Q: The target is a heme-degrading domain-containing protein from Alphaproteobacteria, with this sequence: MTPTIETVKAEETALHIPTFHYDFAWKLGSLIRQKAAEQHHPVGIEIRHANDVVFATLLPGATIDNFGWTRRKCAVVHRFHRSSLRVRLEAEAKGYDFNAKFGLPVADYVASGGGFPLILREGTLVGSVAVSGLPDVQDHALIVESLRELLGN

The starting binder is a nanobody, numbered sequentially along its chain: QVQLVESGGGLVQPGGSLRLSCAASGFTFFKFIMNWVRQPPGKGLEWVSDIASSGSLTTYADSVEGRFTIIRDNDKKMVYLQMTSLKTEDTAVYYCARGFVSRDPEELEKLGAYEGQGTQVTVSS

A: All the structures and binding effects discussed here are predicted by computation, not measured in a laboratory.

Q: With Phe32 to Thr, Ser56 to Arg and Phe100 to Leu, does the nanobody bind more tightly or more loosely?

A: Far more loosely, by prediction, so the starting design stays. Originally, binder Phe32 rests on target Gly152, Ser56 hydrogen-bonds to target Gln34 and Glu38, and Phe100 lies against target Phe24, Lys27 and Leu150. The variant cannot be placed reliably on the target, and no single substitution can be blamed.

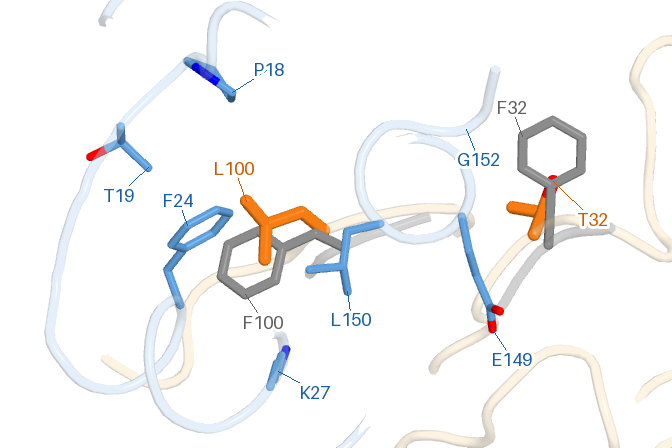
Phe100 to Leu and Phe32 to Thr, with old side chains gray, new ones orange, and target residues, including Phe24, Leu150 and Gly152, blue. In every panel, a dashed line is a polar contact in that particular model; some don't hold up in repeat predictions, and the text doesn't count them.

Q: Is Ser102 to Gly likely to gain or lose affinity?

A: Likely neither; predicted affinity holds, and the substitution is not kept. Binder Ser102 only grazes target Asp23, and glycine makes no lasting contact. Elsewhere, binder Glu107 gains a hydrogen bond to target His21 while binder Ser56 loses one to target Glu38, among other shifts that may cancel out.

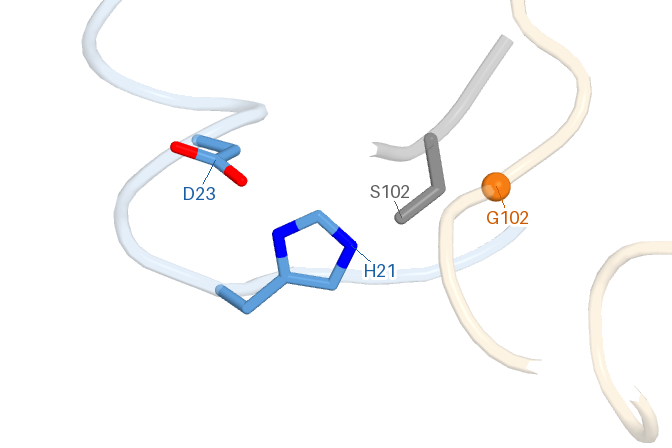
Ser102 to Gly, with target His21 and Asp23.

Q: Do Ile33 to Lys, Asp50 to Trp and Glu107 to Gln make a stronger or weaker binder?

A: A much weaker one is predicted, with no dependable bound arrangement. In the starting binder, Ile33 sits against target Glu149 and Leu150, Asp50 forms a salt bridge with target Lys27, and Glu107 hydrogen-bonds to target Thr19. Tryptophan cannot supply that salt bridge, which may be part of the cost.

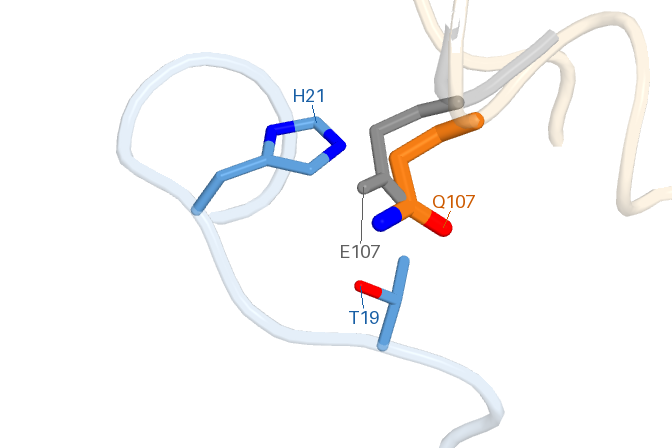
Glu107 to Gln, overlaid on the earlier design's pose, with target Thr19 and His21.

Q: How would Phe32 to Ile change engagement with the target?

A: It strengthens predicted engagement, giving the best design so far. Where phenylalanine touches target Gly152, isoleucine also reaches target Asn153, and binder Arg98 gains a hydrogen bond to the backbone of that glycine. The smaller, branched side chain may let the end of the target chain settle closer.

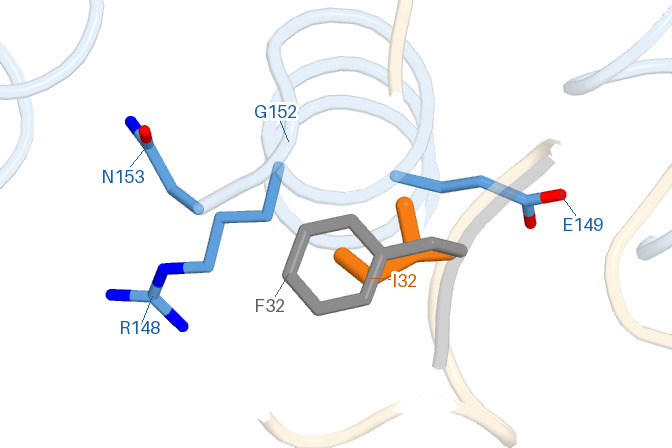
Phe32 to Ile, with target Arg148, Glu149, Gly152 and Asn153.

Q: With Ile32 kept, do Arg98 to Ser, Val101 to Gln and Glu107 to Thr tighten or loosen binding?

A: They loosen predicted binding greatly, leave the pose uncertain and are dropped. Beforehand, binder Arg98 hydrogen-bonds to target Gly152, the Val101 backbone to target Lys27, and Glu107 to target Thr19. Serine and threonine may be too short to preserve the bonds at 98 and 107.

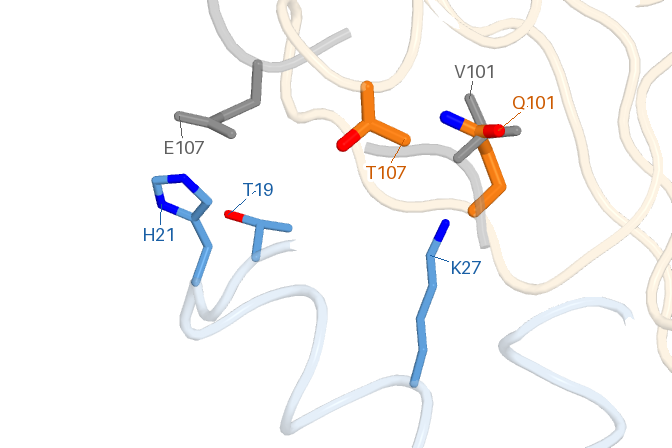
Glu107 to Thr and Val101 to Gln, overlaid on the earlier pose, with target Thr19, His21 and Lys27.

Q: Is affinity likely to rise or fall with Ile33 to Leu, Phe100 to Tyr and Ser102 to Pro?

A: It is predicted to rise, and all three carry forward. Binder Tyr100 keeps the ring's contacts, reaches target Thr19 and hydrogen-bonds to target Asp23, presumably through its hydroxyl. Leu33 stays against target Glu149 but loses the backbone bond to it and the contact with target Leu150, while Pro102 just brushes target Thr19. Binder Thr59 gains a hydrogen bond to target Lys27, and binder Ser54 loses one to target Glu38. Tyrosine is a plausible contributor, but its effect is not isolated.

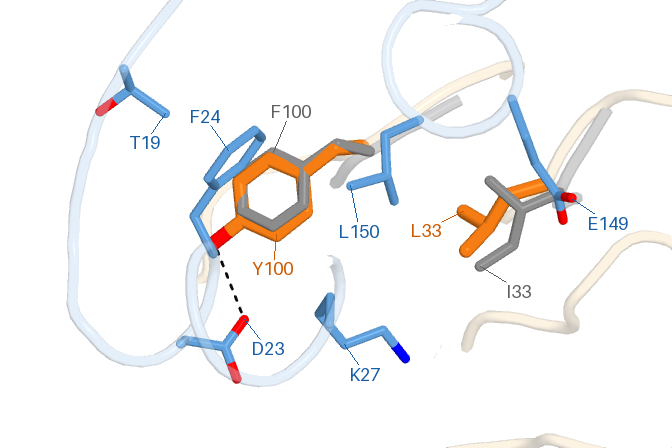
Phe100 to Tyr and Ile33 to Leu, with target residues including Thr19, Asp23, Lys27 and Glu149.

Q: Is a design with Leu33 to Ala, Ser56 to Glu and Gly99 to Lys stronger or weaker than the best design so far?

A: Far weaker in the prediction, which finds no trustworthy pose. Binder Leu33 normally meets target Glu149, Ser56 bonds to target Gln34, and Gly99 skims target residues 149 to 152. Lysine may not fit there, and Glu56 could repel target Glu38, though neither idea is tested alone.

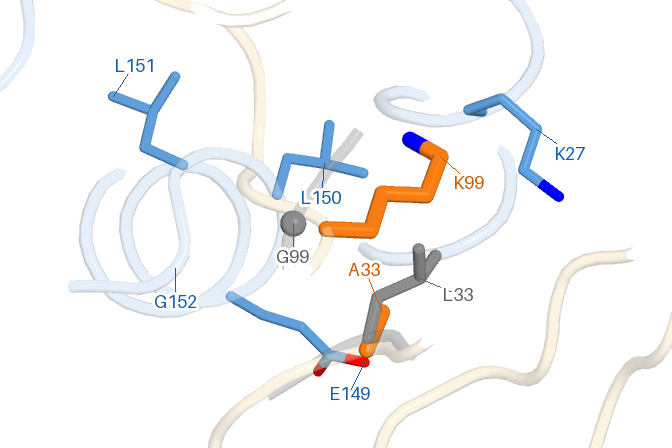
Gly99 to Lys and Leu33 to Ala, overlaid on the earlier pose, with target Lys27 and Glu149 through Gly152.

Q: What do Ile32 to Ser, Ser53 to Asn and Ser56 to Thr do to engagement?

A: They weaken it in the model and are set aside. Binder Ser32 retains target Gly152 but loses Asn153. Binder Asn53 and Thr56 preserve the hydrogen bonds to target Glu149 and Gln34, respectively. Reduced packing at 32 is therefore a reasonable suspect, although the other substitutions may contribute.

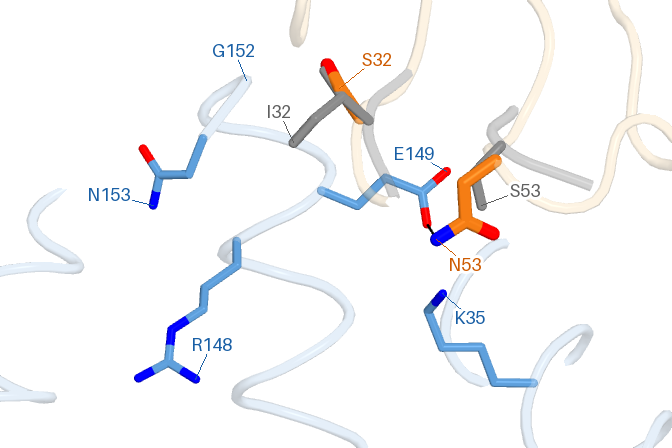
Ile32 to Ser and Ser53 to Asn, with target residues including Glu149, Gly152 and Asn153.

Q: Does Leu108 to Ile make binding tighter or looser?

A: Tighter, as computed, and this becomes the best design so far. Neither side chain holds a contact with the target. Binder Tyr100 now lies against target Asp23 while binder Arg103 stops doing so. The effect may be indirect, since these contacts do not clearly explain it.

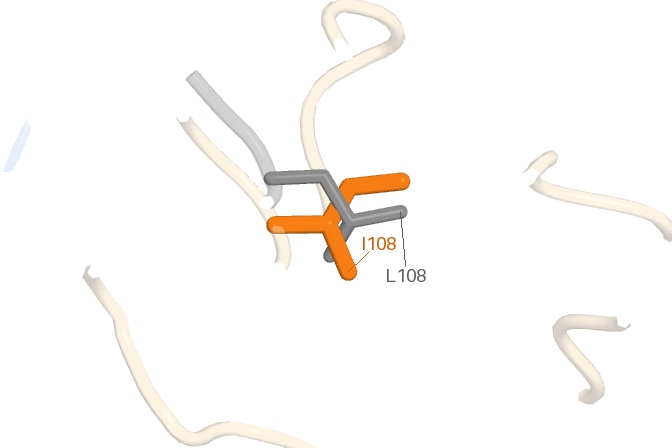
Leu108 to Ile, with no target residue close enough to draw.

Q: With Ile108 in place, would Thr28 to Pro gain or lose affinity?

A: Probably neither; computed affinity is about the same, and threonine stays. Neither residue engages the target steadily, which may be why this binder position tolerates a rigid proline.

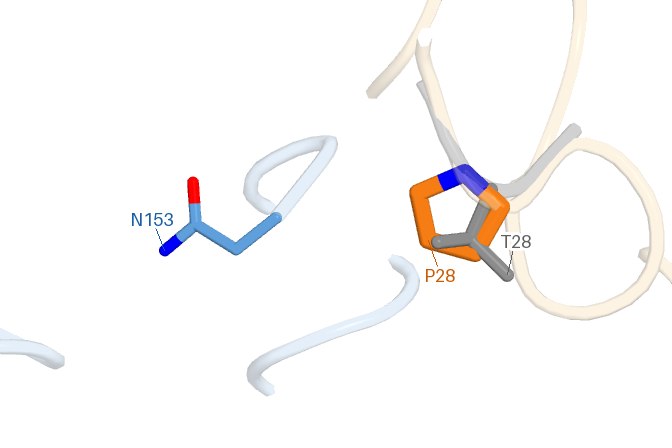
Thr28 to Pro, with target Asn153.

Q: Is the binder stronger or weaker with Lys31 to His, Asp50 to Glu and Thr59 to Gln?

A: It is predicted to be far weaker. Binder His31, like lysine, only grazes target Glu149, and Glu50 keeps the salt bridge to target Lys27. However, binder Gln59 loses the hydrogen bond to that lysine, and binder Glu107 loses its bond to target Thr19. Longer side chains at 50 and 59 may disturb the fit even with the charge preserved.

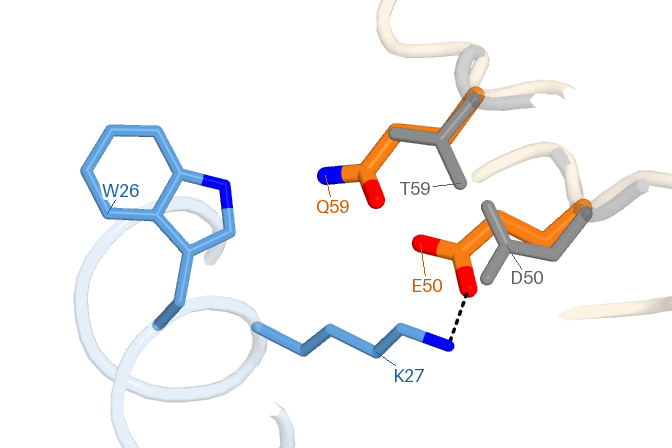
Asp50 to Glu and Thr59 to Gln, with target Trp26 and Lys27.

Q: How would Asp50 to Gln, Thr59 to Glu and Tyr100 to Arg affect engagement?

A: They sharply weaken modelled engagement, and no reliable complex emerges. All three original binder residues meet target Lys27, through a salt bridge, a hydrogen bond and ring packing, respectively. Neutralizing position 50 and putting a positive arginine beside that lysine could both be unfavorable.

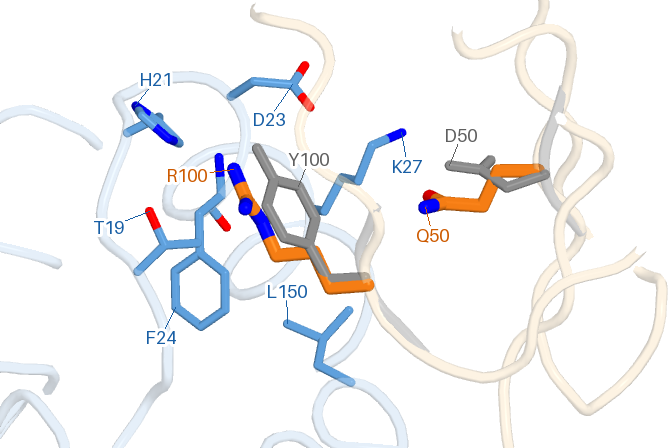
Tyr100 to Arg and Asp50 to Gln, overlaid on the earlier pose, with target residues including Asp23, Phe24 and Lys27.

Q: Does a design with Ser54 to Asn, Tyr100 to Trp and Glu107 to Asn bind more tightly or more loosely?

A: More loosely than the best design so far, according to the prediction. Binder Asn54 adds a hydrogen bond to target Glu38, and Trp100 keeps most ring contacts, trading target Thr19 for His21. Binder Asn107 loses glutamate's bonds to both Thr19 and His21, a loss that may outweigh the additions.

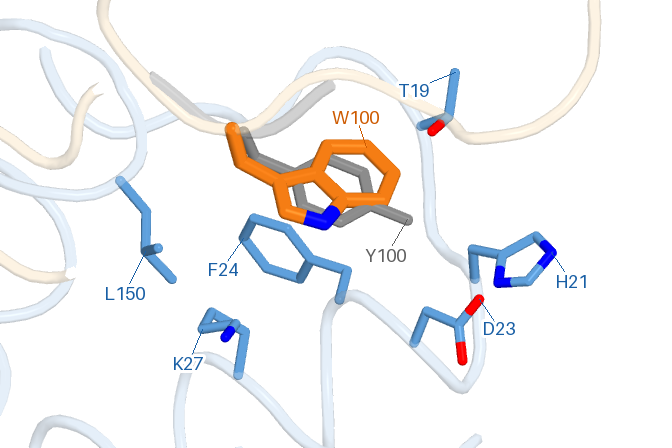
Tyr100 to Trp, with target Thr19, His21, Asp23, Phe24, Lys27 and Leu150.

Q: Is Ala52 to Ile likely to gain or lose affinity?

A: It is expected to lose affinity, so alanine stays. Binder Ala52 scarcely reaches target Leu31 and Gln34, whereas isoleucine presses against both. Nearby hydrogen bonds rearrange, binder Leu57 loses target Ser30, and binder Tyr100 loses target Thr19. The extra bulk may make local contacts at the expense of the wider fit.

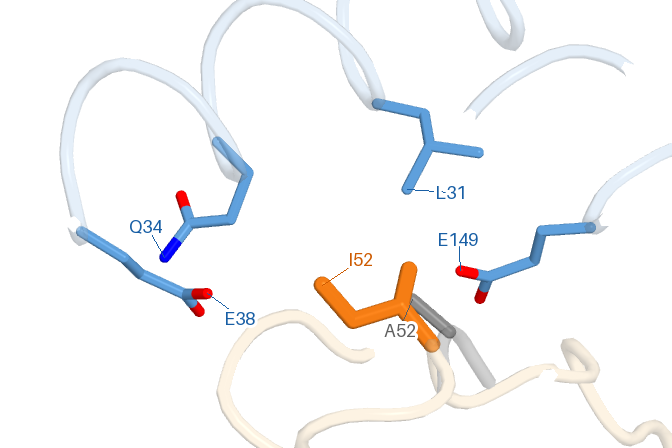
Ala52 to Ile, with target Leu31, Gln34, Glu38 and Glu149.

Q: Does Glu107 to Gln alone give a stronger or weaker binder?

A: Weaker, by prediction, so glutamate stays. Binder Glu107 hydrogen-bonds to target Thr19 and His21, while glutamine keeps only the histidine bond. The side chains are similar in size, suggesting that this site prefers a charged carboxylate, in which both oxygens accept hydrogen bonds.

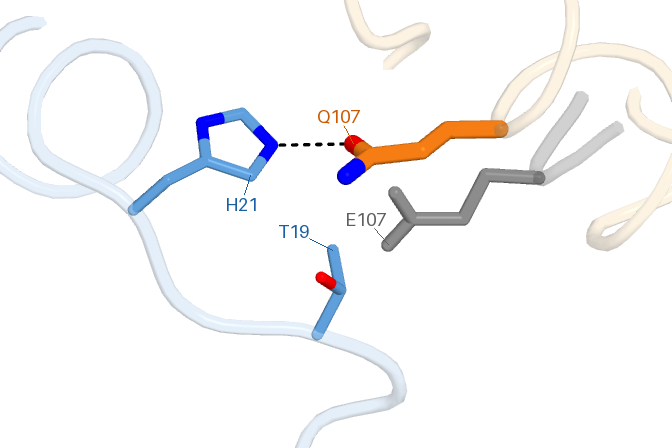
Glu107 to Gln, with target Thr19 and His21.

Q: How would Phe30 to Ser change engagement?

A: It leaves predicted engagement essentially unchanged and is not adopted. Neither residue has a persistent target contact, so the ring appears dispensable for the interface. Binder Glu107 gains some packing against target His21 without evident benefit.

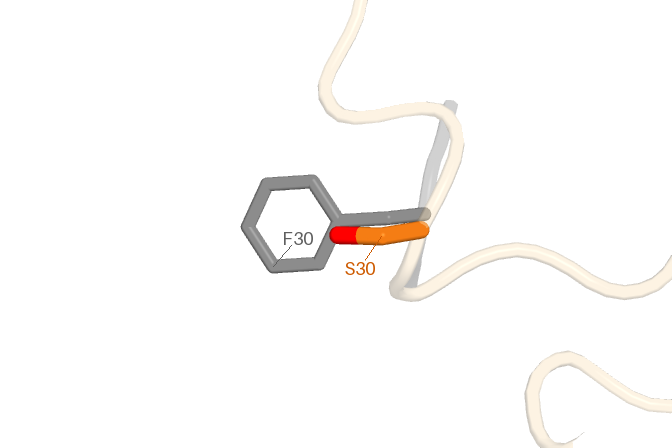
Phe30 to Ser, with no target residue near enough to show.

Q: Would Leu33 to Arg, Leu57 to Gln and Tyr100 to Gly tighten or loosen binding?

A: Computed binding is far looser, with no well-defined placement on the target. Before the change, binder Leu33 rests on target Glu149, Leu57 on target Ser30 and Gln34, and Tyr100 on the patch around target Phe24. Losing the ring and making both leucine positions polar probably removes much of this packing.

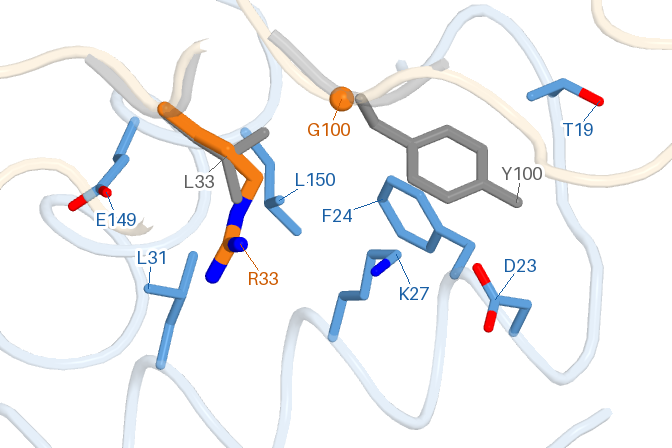
Tyr100 to Gly and Leu33 to Arg, overlaid on the earlier pose, with target residues including Phe24, Lys27, Glu149 and Leu150.

Q: Which design is best overall?

A: The one combining Phe32 to Ile, Ile33 to Leu, Phe100 to Tyr, Ser102 to Pro and Leu108 to Ile. It is predicted to bind far better than the start, with a confidently modelled interface. Its sequence is: QVQLVESGGGLVQPGGSLRLSCAASGFTFFKILMNWVRQPPGKGLEWVSDIASSGSLTTYADSVEGRFTIIRDNDKKMVYLQMTSLKTEDTAVYYCARGYVPRDPEEIEKLGAYEGQGTQVTVSS

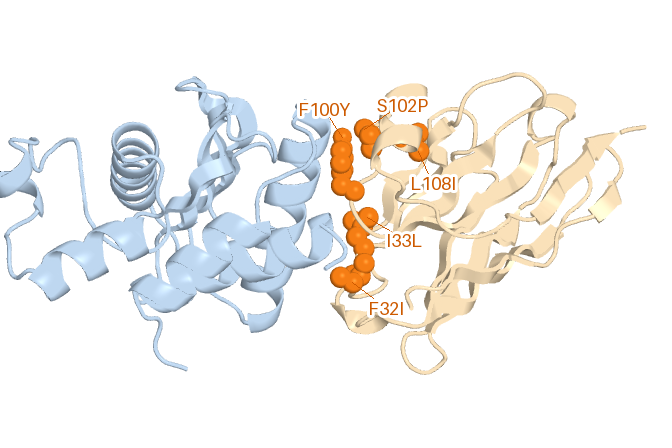
The whole final complex, with the target pale blue, the binder pale orange and side chains that differ from the start as orange spheres.

Q: What does this target want from a binder?

A: The predictions favor an aromatic ring at binder position 100, where tyrosine spans target Thr19, Asp23, Phe24, Lys27 and Leu150 and bonds backbone to backbone with that leucine. Glutamate is preferred at binder 107, facing target Thr19 and His21. At binder 32, isoleucine suits the target's terminal Gly152 and Asn153, supported by binder Arg98. Isoleucine is also favored at binder 108, for unclear reasons.

The best design meets the target's helices with short polar side chains: Asp50 and Thr59 for target Lys27, Ser53 for target Glu149, and Ser54 and Ser56 for target Gln34. Binder Leu33 and Leu57 add packing. These positions change only in groups, so their individual preferences are less certain.

The predictions argue against isoleucine's bulk at binder 52 and against neutralizing Glu107. More tentatively, they disfavor longer side chains at binder 50 and 59, positive charges at 33, 56, 99 or 100, and any loss of the ring at 100.